# Antibody Fv designs against a DUF1579 protein

The target is a DUF1579 domain-containing protein from Alkalilimnicola.

Target sequence (residues written without a prefix): MTEKSNKPGDMPEWLLGAWRLQRAEPGVQILPGTGMEFRRDGKLCYRIPMEEEVHIFELEYEIEGDWLRTQHDPADHAQAVRFCLAEDGSLELDFNGTRAWFRREGLH

Starting Fv (heavy chain H: and light chain L:, each numbered sequentially): VH: EVQLLESGGDLIQPGGSLRLSCAASGVTISVYSMSWVRQAPGKGLEWVSIISIDGNTHYADSVKGRFTISRDNSKNTLYLQMHSLRAEDTAVYYCARESWLFGMDVWGKGTTVTVSS VL: DIVMTQSPSFLSASVGDRVTITCRASQGISYYLAWYQQKPGKAPKLLIQATSIRQSGVPSRFSGSGSGTEFTLTISSLQPEDFATYYCQQYYKNPRTFGQGTKVEIK

Nothing here was measured in a lab: every structure and outcome is a computational prediction.

## H:Val27→Phe and L:Ile53→Leu

H:Val27 in CDR-H1 grazes Asn96, and L:Ile53 in CDR-L2 packs against Leu31 and Ile48. With both mutations, the binder likely ranks alongside the starting design, which remains the baseline. The larger phenylalanine still only grazes Asn96, while the leucine keeps Leu31 and loses Ile48, apparently at little cost.

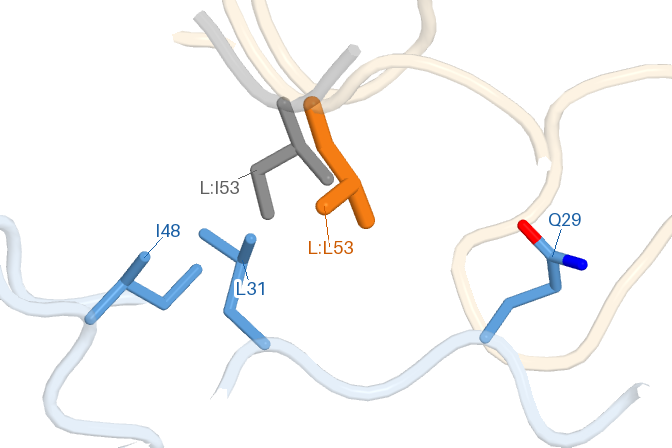
L:Ile53→Leu near Gln29, Leu31 and Ile48, with the old side chain gray, the new one orange and the target's residues blue. Throughout, dashed lines are the polar contacts of just the one model drawn; the text follows the consensus of the predictions, so the two can differ.

## H:Ser33→Thr and H:Trp100→Gln

H:Ser33 in CDR-H1 lightly touches Asp76 and Ala78. H:Trp100 in CDR-H3 rests on Ile30, Tyr46, Gln79 and Phe95 and hydrogen-bonds to Tyr46. When the pair is modeled, the complex is stabilized, and this design becomes the baseline.

The threonine stays marginal. The glutamine gives up Ile30 and Tyr46 but packs on Gln29 and forms backbone-mediated hydrogen bonds with it. An amide may suit this loop better than a bulky ring, though the two mutations are not separated.

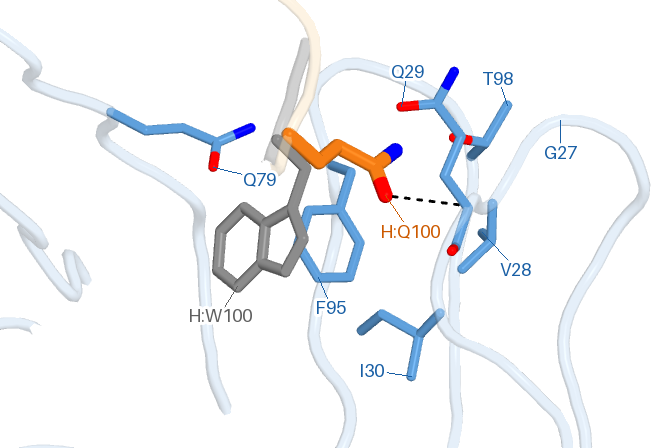
H:Trp100→Gln among Gly27, Val28, Gln29, Ile30, Gln79 and Phe95.

## H:Ser52→Asn

H:Ser52 in CDR-H2 makes only faint contact with Asp76. Calculations indicate that asparagine favors complex formation, so it joins the baseline. It hydrogen-bonds to the Asp76 backbone and packs on Ala78, a contact H:Phe102 loses. The longer side chain probably bridges a gap that serine cannot.

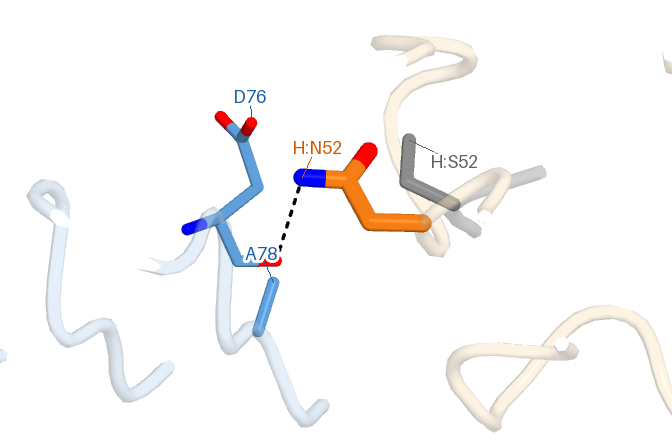
H:Ser52→Asn beside Asp76 and Ala78.

## L:Lys93→Ile

L:Lys93 in CDR-L3 skims Pro74 and Ala75. With isoleucine, the binder likely ranks level with the baseline, which is kept. The new side chain skims the same residues, suggesting that neither charge nor hydrophobicity matters much here.

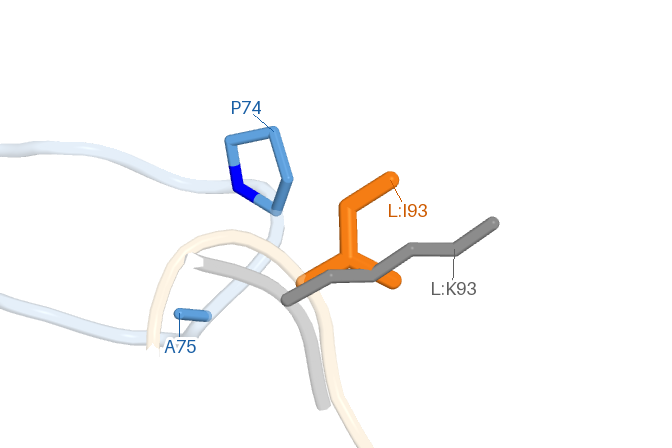
L:Lys93→Ile beside Pro74 and Ala75.

## L:Tyr32→Asp and L:Arg96→Pro

L:Tyr32 in CDR-L1 packs against Phe57, His72 and His77. L:Arg96 in CDR-L3 lies on Ala75 and hydrogen-bonds to its backbone and to His77. Modeling both mutations strongly destabilizes the complex, and they are dropped.

The aspartate hydrogen-bonds to His72 but loses the other two rings. Proline, which cannot donate a hydrogen bond, makes no stable contact. Either loss could account for the decline.

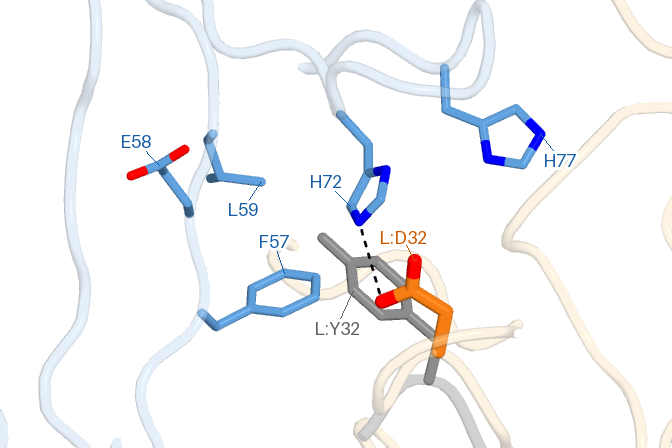
L:Tyr32→Asp near Phe57, Glu58, Leu59, His72 and His77.

## L:Tyr32→His and L:Tyr91→Phe

L:Tyr32 spans Phe57, His72 and His77, while L:Tyr91 in CDR-L3 packs on His77 and bonds to it through its own backbone. Calculations indicate that the pair disfavors complex formation, so the baseline stands.

The histidine reaches only His72, and the phenylalanine merely brushes His72 and Ala75. Both positions stay aromatic yet let go of His77, so ring size and placement probably matter too.

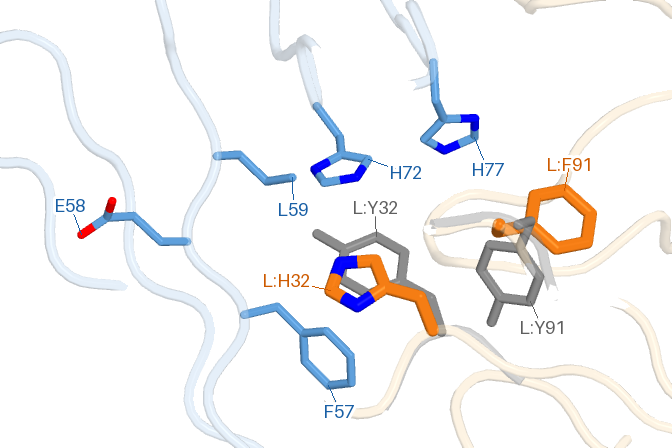
L:Tyr32→His and L:Tyr91→Phe near Phe57, His72 and His77.

## L:Tyr92→Trp

L:Tyr92 in CDR-L3 packs on His72 and bonds to it through its own backbone. With tryptophan, the binder likely ranks alongside the baseline, and tyrosine is retained. Both contacts survive, so the larger ring seems to fit without adding anything useful.

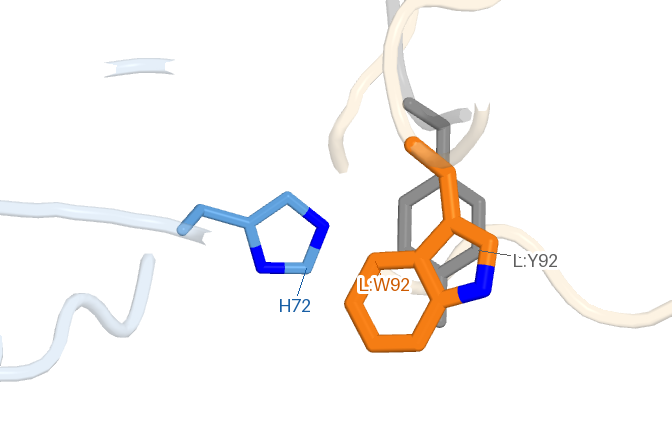
L:Tyr92→Trp beside His72.

## H:Ser99→Ile and L:Tyr91→His

H:Ser99 in CDR-H3 hydrogen-bonds to Gln29, and L:Tyr91 holds His77. In the model, these mutations leave the stability of the complex about the same, and neither is kept.

L:His91 loses His77, while the backbone of H:Ile99 bonds to it instead of the serine's partner, Gln29. One change may offset the other. Since L:Tyr91 can be replaced here, position 32 is the likelier source of the decline with L:Tyr32→His and L:Tyr91→Phe.

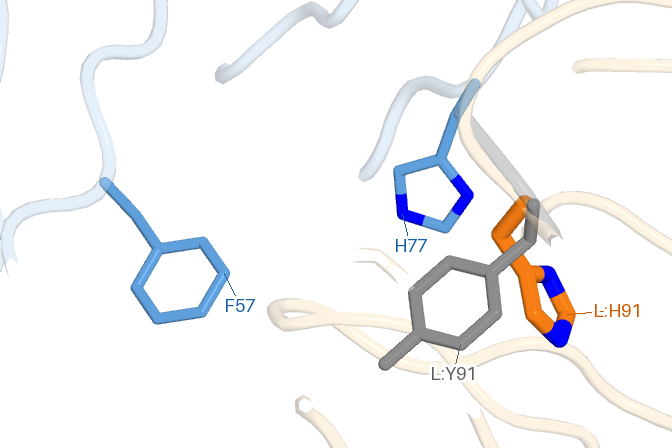
L:Tyr91→His near Phe57 and His77.

## H:Tyr32→Phe and H:Ser99→Gly

H:Tyr32 in CDR-H1 grazes Phe95 and Asn96, and H:Ser99 bonds to Gln29. Calculations indicate that the pair favors complex formation, making this design the baseline.

Neither new residue makes a firm contact, but H:Gln100 gains hydrogen bonds involving Gly27 and Gln29. Glycine's flexibility may let CDR-H3 settle against that loop, although the phenylalanine could also contribute.

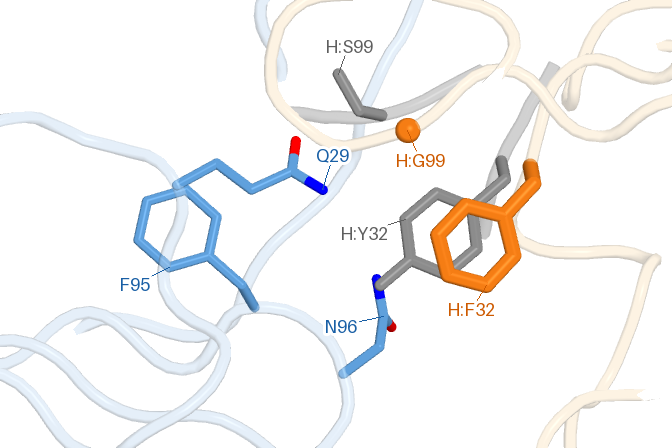
H:Ser99→Gly and H:Tyr32→Phe near Gln29, Phe95 and Asn96.

## H:Thr33→Ile and L:Tyr32→Ile

H:Thr33 lightly touches Asp76 and Ala78, and L:Tyr32 packs on Phe57, His72 and His77. With both isoleucines, the binder likely ranks below the baseline, so they are discarded.

H:Ile33 gains packing on His77, but L:Ile32 keeps only His72, and L:Tyr91 loses its hold on His77. A short, branched side chain probably cannot cover tyrosine's footprint, though the heavy-chain mutation may share responsibility.

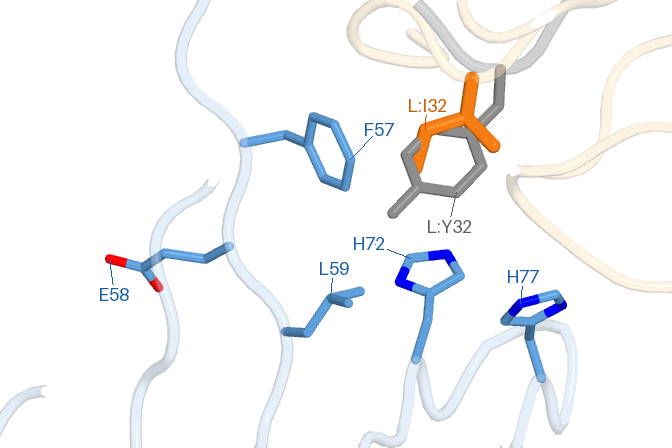
L:Tyr32→Ile near Phe57, Glu58, Leu59, His72 and His77.

## H:Leu101→Tyr

H:Leu101 in CDR-H3 only brushes Gln29 in the current baseline. When tyrosine is modeled, the complex is destabilized, and leucine stays.

The ring packs against Tyr46, Ile48 and Phe57, but neighboring H:Gln100 loses hydrogen bonds to Gly27 and Gln29, and H:Val31 leaves Asn96. Accommodating the extra bulk may shift the heavy chain at a cost greater than the new packing repays.

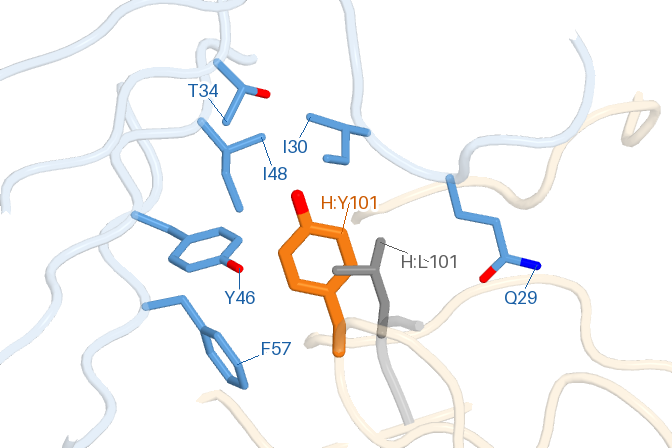
H:Leu101→Tyr near Gln29, Tyr46, Ile48 and Phe57.

## H:Asp105→Leu and L:Tyr31→Asn

H:Asp105 in CDR-H3 hydrogen-bonds to Gln29, and L:Tyr31 in CDR-L1 packs on His55. Calculations indicate that these mutations disfavor complex formation, and the baseline holds.

The leucine touches Gln29 but cannot hydrogen-bond to its amide. The asparagine trades His55 for Phe57, and adjacent L:Tyr32 loses His77. Either the missing polar partner or the reduced packing could be responsible.

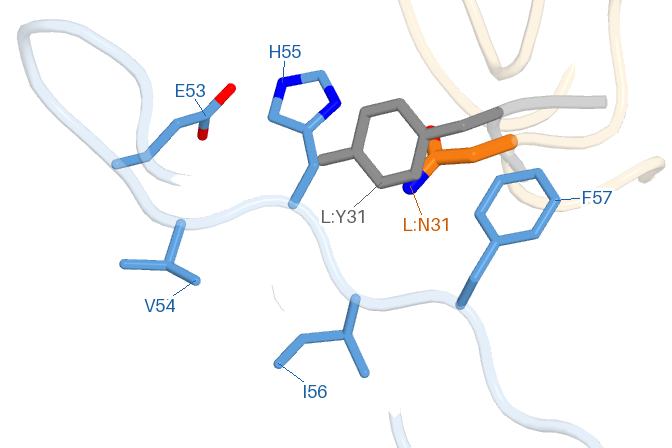
L:Tyr31→Asn near His55, Ile56 and Phe57.

## L:Tyr31→Leu and L:Gln49→Asn

L:Tyr31 rests on His55, and the framework residue L:Gln49 hydrogen-bonds to Gln29. With this pair, the binder likely ranks close to the baseline, which is unchanged.

The leucine covers His55, Ile56 and Phe57, so position 31 appears not to need a ring. The shorter asparagine loses Gln29, and H:Gln100 loses its bond to Gly27. These bonds are either dispensable or offset by the leucine's packing.

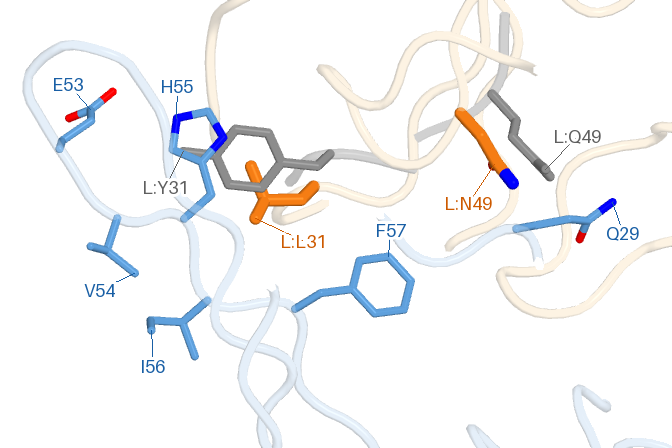
L:Tyr31→Leu and L:Gln49→Asn near Gln29, His55, Ile56 and Phe57.

## H:Gln100→Ile

H:Gln100 hydrogen-bonds to the backbones of Gly27 and Gln29 and packs on Val28, Gln29 and Phe95. Modeling isoleucine destabilizes the complex, so glutamine is retained.

Isoleucine packs on Val28, Ile30, Tyr46 and Phe95, and its backbone bonds to Gln79. However, the bonds to Gly27 and Gln29 disappear, as does the one from H:Asp105 to Gln29. Despite its hydrophobic neighbors, this site seems to prefer an amide that can pair with the loop's backbone.

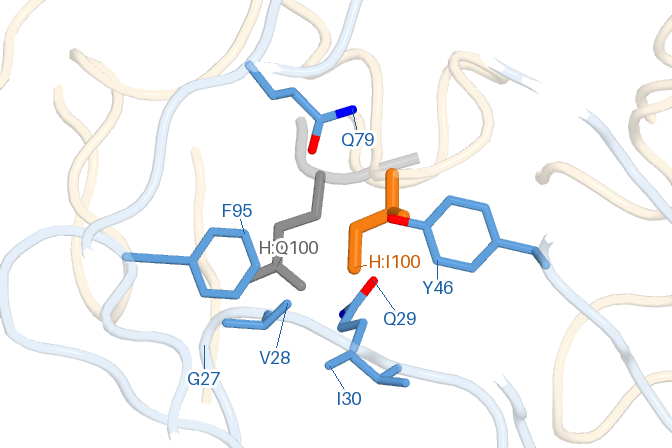
H:Gln100→Ile among Gly27, Val28, Gln29, Ile30, Tyr46 and Phe95.

## L:Tyr32→Arg

L:Tyr32 lies against Phe57, His72 and His77. Calculations indicate that arginine strongly disfavors complex formation, and the tyrosine stays.

Arginine keeps Phe57 and His72 and hydrogen-bonds to the Glu58 backbone, but loses His77, as the other replacements here do. This single mutation isolates the position's importance. The contacts alone hardly explain so large a drop, though placing a flexible, charged group among these rings may be costly.

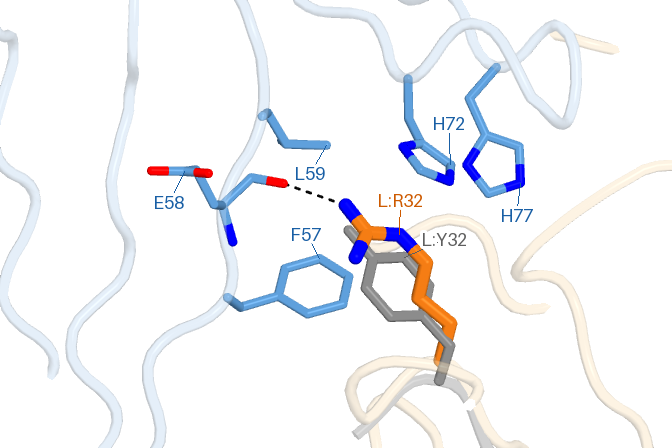
L:Tyr32→Arg near Phe57, Glu58, Leu59, His72 and His77.

## L:Arg96→Lys

L:Arg96 packs on Ala75 and hydrogen-bonds to its backbone and to His77. With lysine, the binder likely ranks above the baseline and replaces it.

Lysine keeps both Ala75 contacts and gives up the His77 bond. Meanwhile, H:Glu98 gains packing on His77, H:Asn52 packs on Ala78, and H:Thr33 bonds to the Ala78 backbone. The slimmer cation may let the heavy chain close in on this stretch.

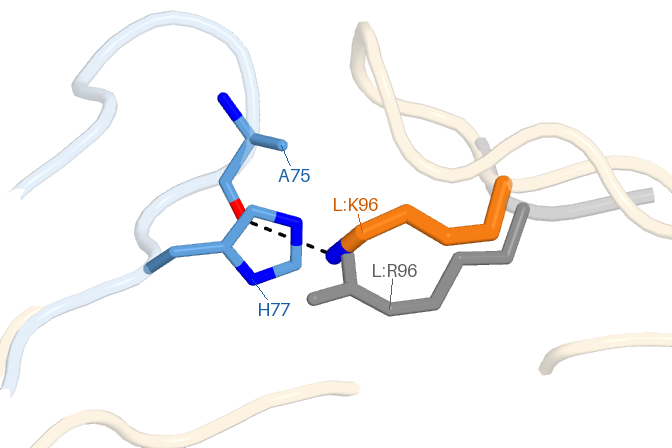
L:Arg96→Lys beside Ala75 and His77.

## H:Asp54→Gly and H:Gln100→Leu

H:Asp54 in CDR-H2 forms a salt bridge with Arg69, while H:Gln100 bonds to Gly27, Gln29 and Gln79. When both mutations are modeled, the complex is greatly destabilized, and neither is kept.

Glycine abolishes the salt bridge. Leucine packs on Val28, Ile30, Gln79 and Phe95 but makes none of glutamine's hydrogen bonds. The drop exceeds that with H:Gln100→Ile, hinting that the salt bridge matters, though its share is not isolated.

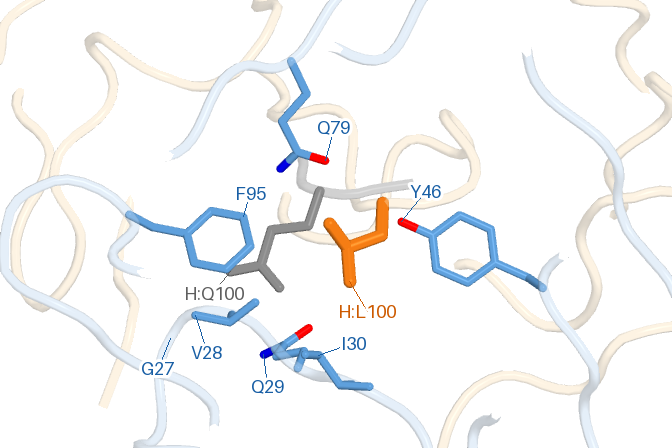
H:Gln100→Leu among Gly27, Val28, Gln29, Ile30, Gln79 and Phe95.

## The final design and what the target wants

The best design carries H:Tyr32→Phe, H:Ser33→Thr, H:Ser52→Asn, H:Ser99→Gly, H:Trp100→Gln and L:Arg96→Lys. It is predicted to bind far better than the starting Fv, with a confidently modeled interface.

Final sequence: VH: EVQLLESGGDLIQPGGSLRLSCAASGVTISVFTMSWVRQAPGKGLEWVSIINIDGNTHYADSVKGRFTISRDNSKNTLYLQMHSLRAEDTAVYYCAREGQLFGMDVWGKGTTVTVSS VL: DIVMTQSPSFLSASVGDRVTITCRASQGISYYLAWYQQKPGKAPKLLIQATSIRQSGVPSRFSGSGSGTEFTLTISSLQPEDFATYYCQQYYKNPKTFGQGTKVEIK

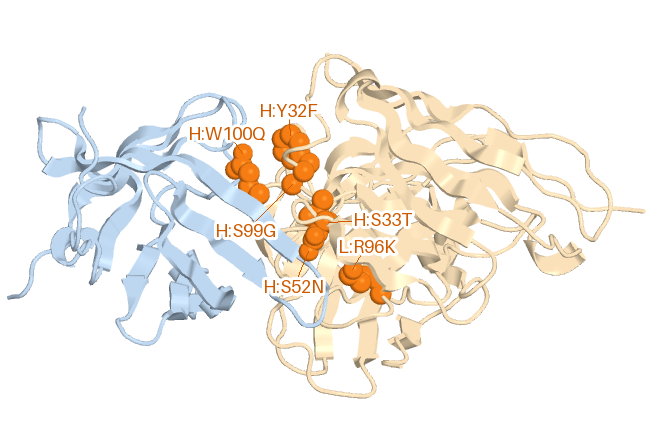
The whole final complex, with the target pale blue, the binder pale orange and side chains that differ from the start as orange spheres.

The predictions favor tyrosine at L:32, spanning Phe57, His72 and His77. Every design that replaces it fares worse. Along the Ala75 to Ala78 stretch, they favor lysine at L:96 and asparagine at H:52, both bonding to the target's backbone. The Gly27 to Gln29 loop is best met by glutamine at H:100, in a design with glycine at H:99 and aspartate at H:105. On less direct evidence, H:54 should stay acidic to pair with Arg69.

L:92 tolerates another large ring and L:93 a hydrophobic side chain, without predicted gain. The changes to avoid are aliphatic residues at H:100, tyrosine's bulk at H:101, and smaller or charged residues at L:32. On this target, added hydrophobic packing is not predicted to pay when it displaces well-placed hydrogen bonds.